Mutations of a nanobody against a fungal thioesterase domain

The target was a thioesterase domain-containing protein from Pezizomycotina: MRRNSPIYEFLLSDILLVSASKGVVTARLPVKLCHLNSKGTLHGTVSACLTDWAGGLAIATHGREKTGVSTDIHTTFLSTAKEGDVLEIEGRTDKVGGTLAFTSVEIRKVGEDGASGVVAMGSHTKYVKQ

The starting binder was a nanobody, numbered sequentially along its chain like the target: QVQLQESGGGLVQAGGSLRLSCAASGHTFRTQAMGWFRQAPGKEREFVGAIIVLIGRTSYADSVKDRFTISRDNAKNTVYLEMNNLKPEDTAVYYCAAANRLILSPSQQGSADYWGQGTQVTVSS

Co-folded model of the target and the binder:
Amino acid sequence: MRRNSPIYEFLLSDILLVSASKGVVTARLPVKLCHLNSKGTLHGTVSACLTDWAGGLAIATHGREKTGVSTDIHTTFLSTAKEGDVLEIEGRTDKVGGTLAFTSVEIRKVGEDGASGVVAMGSHTKYVKQ
Amino acid sequence: QVQLQESGGGLVQAGGSLRLSCAASGHTFRTQAMGWFRQAPGKEREFVGAIIVLIGRTSYADSVKDRFTISRDNAKNTVYLEMNNLKPEDTAVYYCAAANRLILSPSQQGSADYWGQGTQVTVSS
Repeated sequence: MRRNSPIYEFLLSDILLVSASKGVVTARLPVKLCHLNSKGTLHGTVSACLTDWAGGLAIATHGREKTGVSTDIHTTFLSTAKEGDVLEIEGRTDKVGGTLAFTSVEIRKVGEDGASGVVAMGSHTKYVKQ
Repeated sequence: QVQLQESGGGLVQAGGSLRLSCAASGHTFRTQAMGWFRQAPGKEREFVGAIIVLIGRTSYADSVKDRFTISRDNAKNTVYLEMNNLKPEDTAVYYCAAANRLILSPSQQGSADYWGQGTQVTVSS
């Protein structure tokens, strides 16, 4: 039916791809009201969505045409973010085999260095056999 | 700040092929995505396909998948739409669009920041 996900369109419409090379993508997402939970902090589903999205995009830098299907997505929530923060997302392929591709994702707040700036970390494994 | 110029439109018989070009000029370094929309008489403008500038990944509307191909010539700042096996229902004005963000879709036509003037494609039966 369509090439874009409504979930990506809703949550990630303002995402900016900052750089890309084989196996690594970096993006930025300003945190807006639609990203917040009822307590006014970044909703965990946004971090999970970014783990899903960035892992898939990192695999795409290897030139594969078919997207494959996810076998697992794991997100560890380490700190919060608020409206007005800018998230920086790095997706990286750890291994791309004939059958499976393994990716890691790190989400941080721009301007906060070290471990205290890490909002979430995740992994995303896809079945990529063509 | 980004100007888009389409070319390559015209009249073609059903089953034929046509290649559209969209040359971009101006401040193109912020452009995240470029793509094509089309509007047939009496219908809403619809998404045809798009390309992510940095990685070259393409996406297409289902109605044109496997018949249309988008490519980009980075040296010429030009995006192409190669249309094969054309059908009368492909008749439309084709618009090039560019966005400073990644998502171009029919549900978010406002996501495009720049539009070309359009080029007419007519497919006769």

All structures and effects on binding were computed predictions, and none was measured.

1. The model indicated that L104N, in CDR3, weakened the interface. The binder's leucine had only grazed target N4, and with the smaller, polar asparagine the complex could not be modelled reliably. So light a contact did not account for the loss, and the starting design remained the baseline.

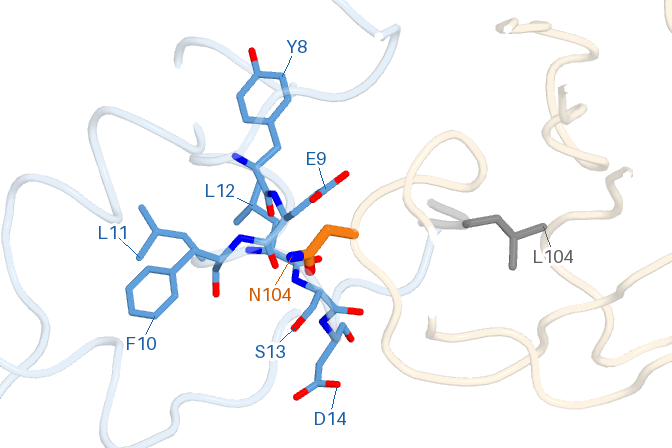
L104N overlaid on the earlier pose beside target Y8 to D14, with the old side chain gray, the new one orange and target residues blue. The close-ups each come from a single predicted structure, whose polar contacts are dashed; some don't hold up in repeat predictions, and the text doesn't count them.

2. Introduced into CDR2, I52R gave a severely compromised predicted affinity. The isoleucine had rested lightly against target L17 and L57, whereas the variant had no dependable placement. A long, charged side chain was probably a poor neighbour for two leucines.

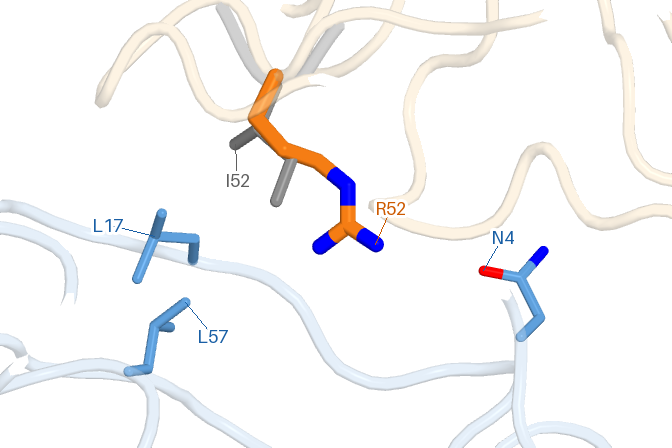
I52R overlaid on the earlier pose, with target N4, L17 and L57.

3. The variant combining R57P in CDR2 with S107R in CDR3 was predicted to be an impaired binder. Binder R57 had lain against target A60, and S107 had brushed target E9. Proline restricts the backbone and arginine adds bulk, but with the variant's position uncertain, neither mutation could be singled out.

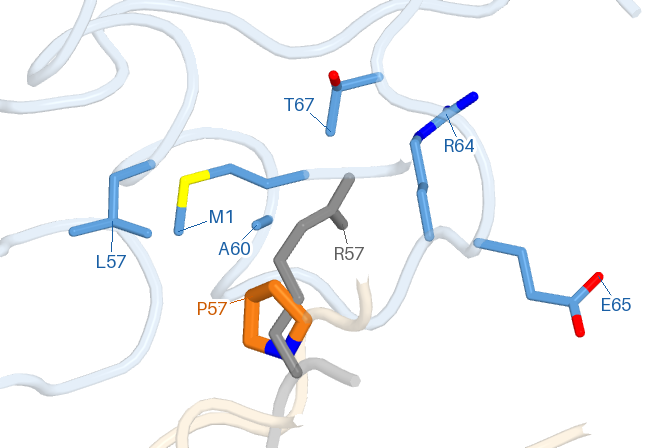
R57P, with target residues including L57, A60, R64 and E65.

4. Between the baseline and the CDR2 variant L54I, the better predicted binder was the baseline. The leucine had sat against L17 and S19 on a target strand, and the isoleucine yielded no trustworthy complex. The two residues are isomers, so the site seemed sensitive to shape, here a branch moved closer to the backbone.

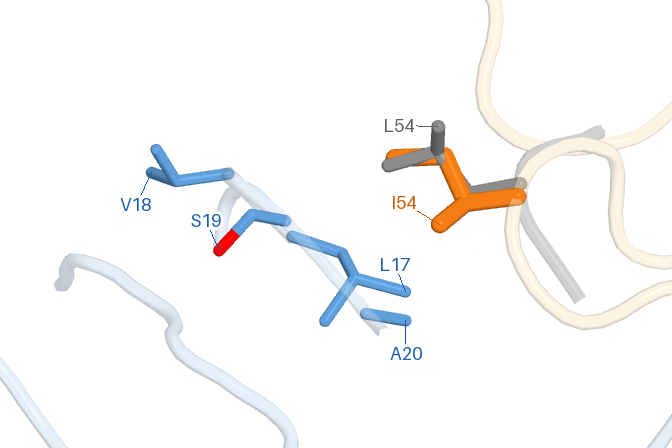
L54I, with target L17, V18, S19 and A20.

5. Following L104Y, the nanobody was expected to bind less tightly. The leucine's marginal contact with target N4 again gave way to an uncertain binding mode. Both a small amide and a large aromatic ring had now fared worse than leucine, for reasons the contacts did not reveal.

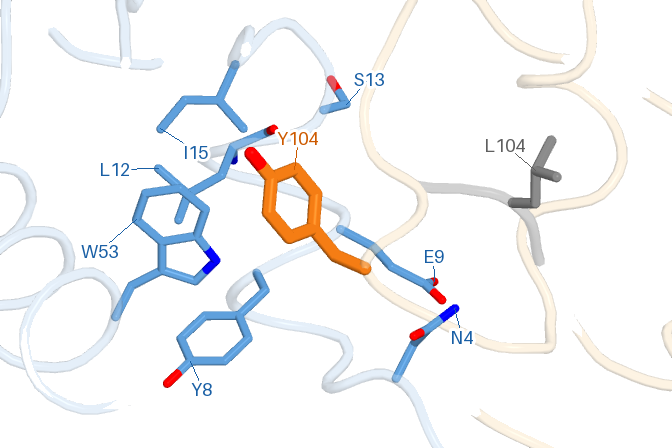
L104Y overlaid on the earlier pose, with target residues including N4, Y8, L12 and W53.

6. Swapping in T31I in CDR1 and S111R in CDR3 left a stronger predicted binder, which became the baseline. Position 31 made no lasting target contact with either side chain. Binder S111 had made none either, but R111 just reached target E9 and S13. A positive charge near the glutamate may have helped, although the mutations were not tested separately.

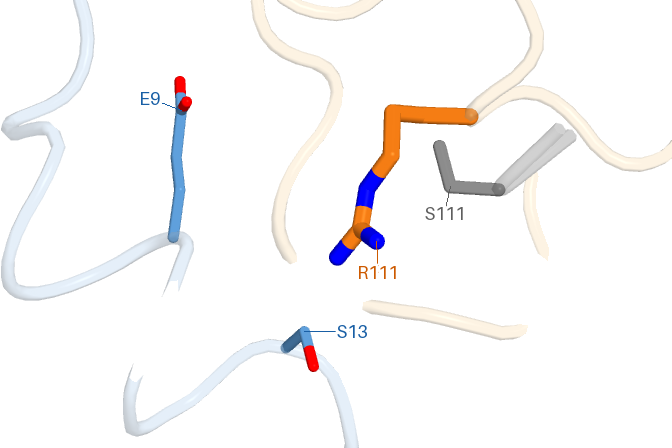
S111R, with target E9 and S13.

7. According to the model, I55L in CDR2 together with I103L, L104H and P106Y in CDR3 left the interface about as strong as before. Binder L55 added target L17 and A20 to the isoleucine's contact with L57. Positions 103 and 104 lost their faint contacts, while Y106 formed a backbone hydrogen bond to target N4, which the proline had only skimmed. Binder R57 gained hydrogen bonds to the backbone of target R64 and E65, but binder S105 and Q108 lost theirs to target E9. Gains and losses apparently cancelled, and the baseline was retained.

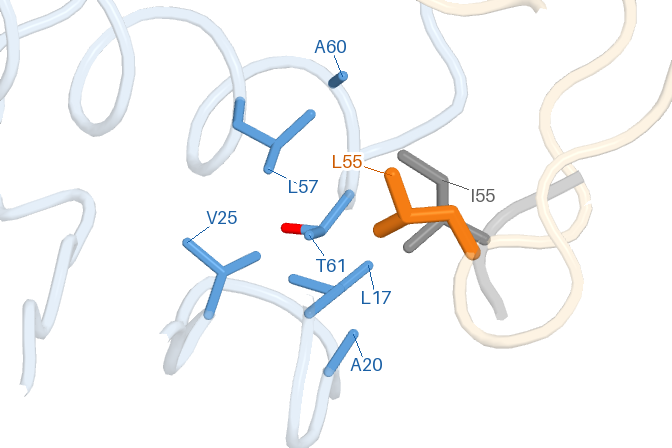
I55L, with target L17, A20, V25, L57, A60 and T61.

8. Introduced alone, I55V improved the predicted affinity and was carried forward. The isoleucine had engaged target L57, whereas the valine also met A60 and T61 on the same helix. Being one carbon shorter, it may have let CDR2 settle closer. In CDR3, S105 and S107 gained contacts with target N4, although Q108 lost its hydrogen bond to target E9.

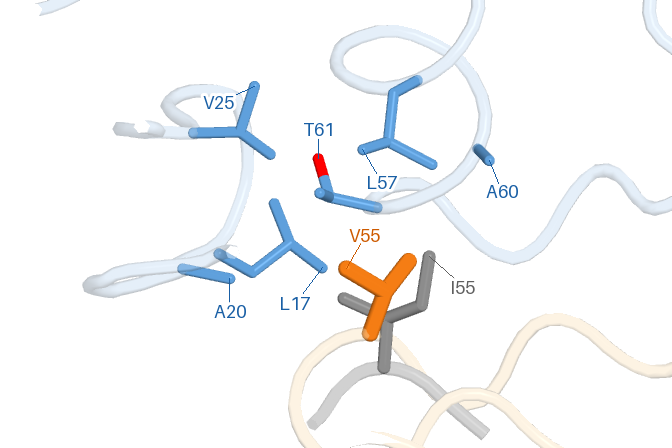
I55V, with target residues including L57, A60 and T61.

9. The variant carrying V55I and R57S was judged by the model to be a poorer binder. The restored isoleucine kept target L57 but gave up A60 and T61, and the serine scarcely reached A60, where the arginine had rested. Binder I103 gained contact with target E9, while L104 left target Y8 and L12 and S105 left target N4. The result agreed with a preference for valine at 55, though the serine may have contributed.

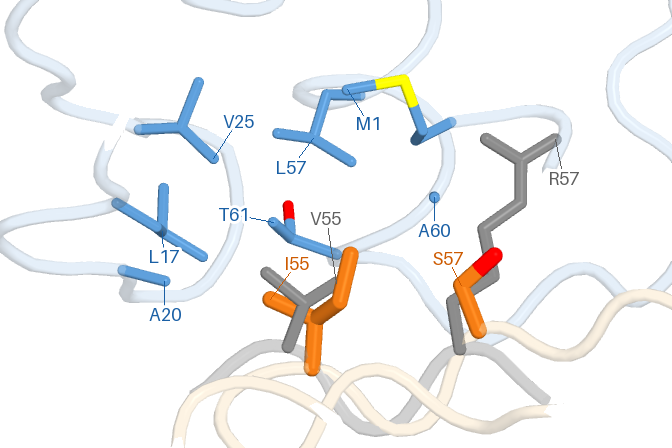
V55I and R57S, with target residues including L57, A60 and T61.

10. Of the baseline and a variant with R30S in CDR1, V53L and R57D in CDR2 and L102A in CDR3, the variant was predicted to bind better, and it became the new baseline. The nanobody shifted on the target, although positions 30 and 53 stayed out of regular contact. Binder D57 touched target L57 as well as A60. A102 gave up the leucine's contacts with target L17 and W53 but formed a backbone-to-backbone hydrogen bond with target I15. Binder R101 traded its salt bridge with target D14 for a hydrogen bond to that residue's backbone and close contact with D14 and L16, while binder L104 left target Y8 and L12. The smaller alanine may have let the main chains approach, but no mutation could be credited individually.

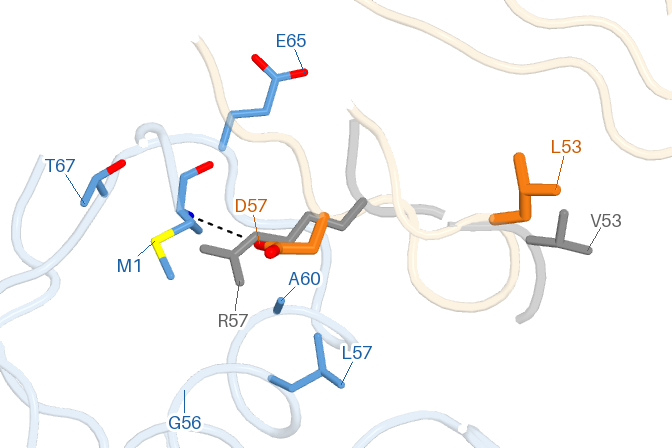
R57D and V53L, with target residues including L57, A60 and E65.

11. After I103T in CDR3, binding was expected to be much weaker. The isoleucine had nestled against target E9 and L12, whereas the threonine made only glancing contact with L12, S13 and I15. Binder R101 also lost its hydrogen bond to the backbone of target D14. Leucine had been tolerated here among other mutations, so the loss of nonpolar bulk was a plausible cause.

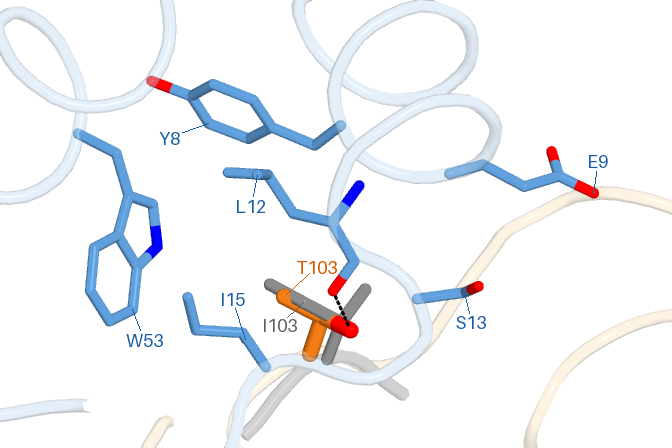
I103T, with target Y8, E9, L12, S13, I15 and W53.

12. Substituting T58Q in CDR2 and R101N in CDR3 produced a far weaker predicted binder. Position 58 lightly touched target M1 and R2 both before and after. Binder N101 preserved the arginine's contact with target D14 and the hydrogen bond to its backbone, but no longer reached target L16. The lost length and positive charge were the likelier explanation, although T58Q could not be excluded.

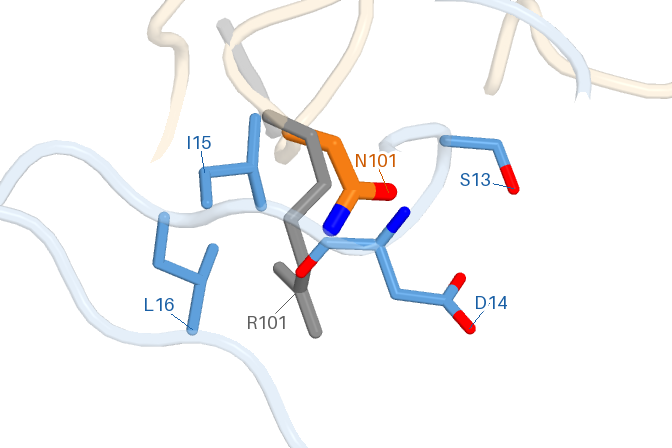
R101N, with target S13, D14, I15 and L16.

13. The model indicated that A112I, in CDR3, strengthened the interface, and the mutation was kept. Neither side chain had sustained contact with the target. However, binder P106 came to rest against target N4, and Q108 gained a backbone hydrogen bond to target E9. The effect was presumably indirect, perhaps through the larger residue supporting the loop.

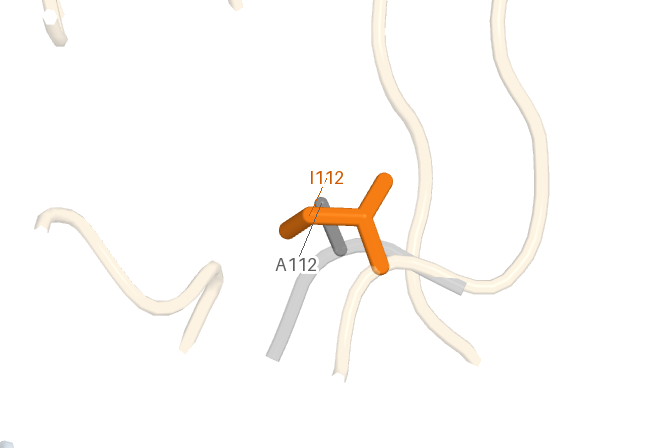
A112I, with no target residue near enough to be drawn.

14. Placed in CDR3, S105R sharply reduced the predicted affinity. The serine had lain against target E9 and hydrogen-bonded to it. The arginine stayed in contact but lost that bond and formed no salt bridge. Binder F47, V55 and R101 also parted from target N4, A60 and L16, respectively. Such scattered losses suggested that the bulky side chain disturbed the seating of the whole nanobody.

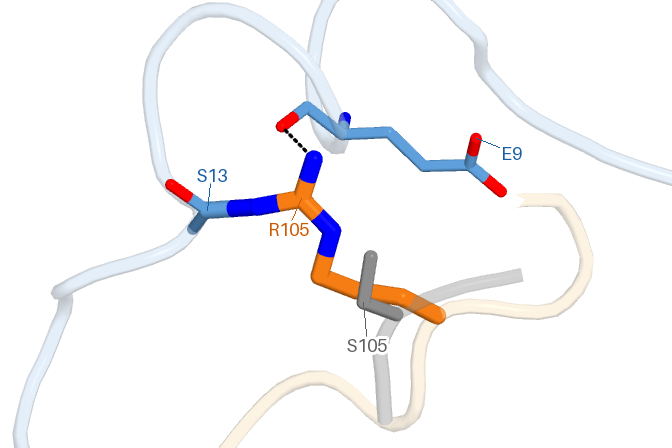
S105R, with target E9 and S13.

15. The R101E variant was predicted to be a greatly impaired binder. The arginine had hydrogen-bonded to the backbone of target D14 and contacted both D14 and L16, whereas the glutamate gave no credible complex. Repulsion from the aspartate was a likely cause. Together with the R101N variant, this pointed to a preference for a long, positive side chain.

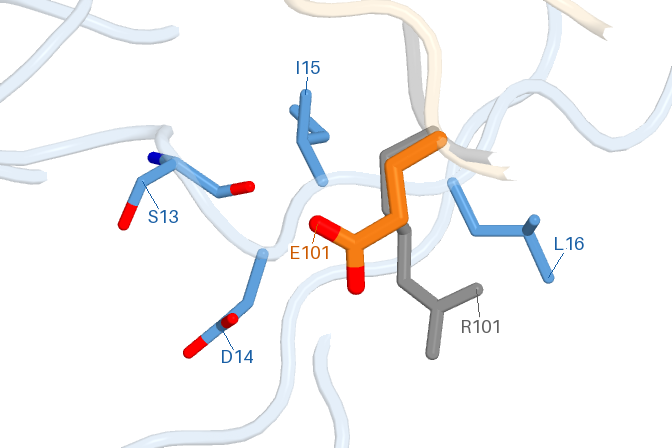
R101E overlaid on the earlier pose, with target S13, D14, I15 and L16.

16. Compared with the baseline, S105G was the better predicted binder, and it was adopted. Glycine lost the serine's hydrogen bond and retained only slight contact with target E9. Binder R101 recovered its salt bridge with target D14, and I103 gained contact with target E9 and W53. Meanwhile binder D57 left target A60, and R101 and A102 lost their hydrogen bonds to the target backbone. Given the result with arginine, room or flexibility at 105 seemed to matter more than the serine's bond.

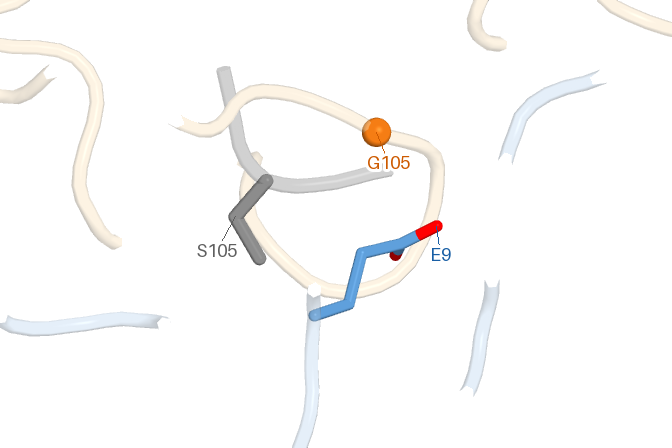
S105G, with target E9.

This last variant was the best overall, with a confidently modelled interface and far better predicted binding than the starting design. It carried R30S, T31I, V53L, I55V, R57D, L102A, S105G, S111R and A112I.

Its sequence was: QVQLQESGGGLVQAGGSLRLSCAASGHTFSIQAMGWFRQAPGKEREFVGAIILLVGDTSYADSVKDRFTISRDNAKNTVYLEMNNLKPEDTAVYYCAAANRAILGPSQQGRIDYWGQGTQVTVSS

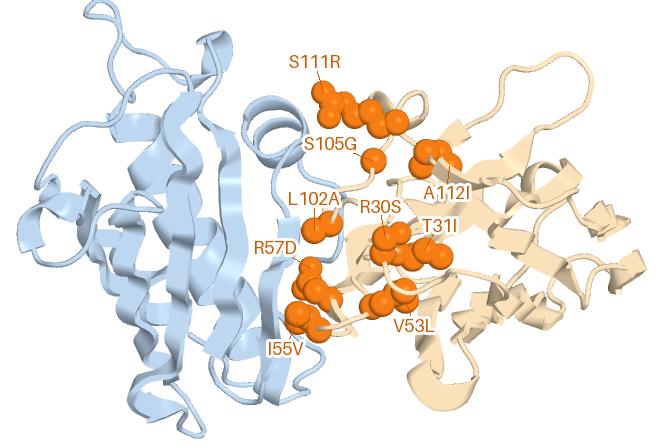
The final complex, with the target pale blue, the binder pale orange and side chains differing from the start as orange spheres.

The predictions favored nonpolar side chains of particular shapes against the target's hydrophobic surface: leucine at binder position 54 for target L17, S19 and A20, valine at 55 for L57, A60 and T61, and isoleucine at 103 for L12, I15 and W53. At the acidic target loop they favored arginine at 101, and the final design paired both R101 and R111 with target D14. Polar binder residues supplied hydrogen bonds, Q32 to the backbone of target L17 and S107 and Q108 to target E9. The framework held the target's N-terminus, with Y60 bonding to the backbone of target R2 and N4, and D62 forming a salt bridge with target R3. Glycine was preferred at binder position 105, and isoleucine over alanine at 112, away from the target. The predictions argued against arginine at 52 or 105, isoleucine at 54, threonine at 103, asparagine or tyrosine at 104, and the loss or reversal of the positive charge at 101.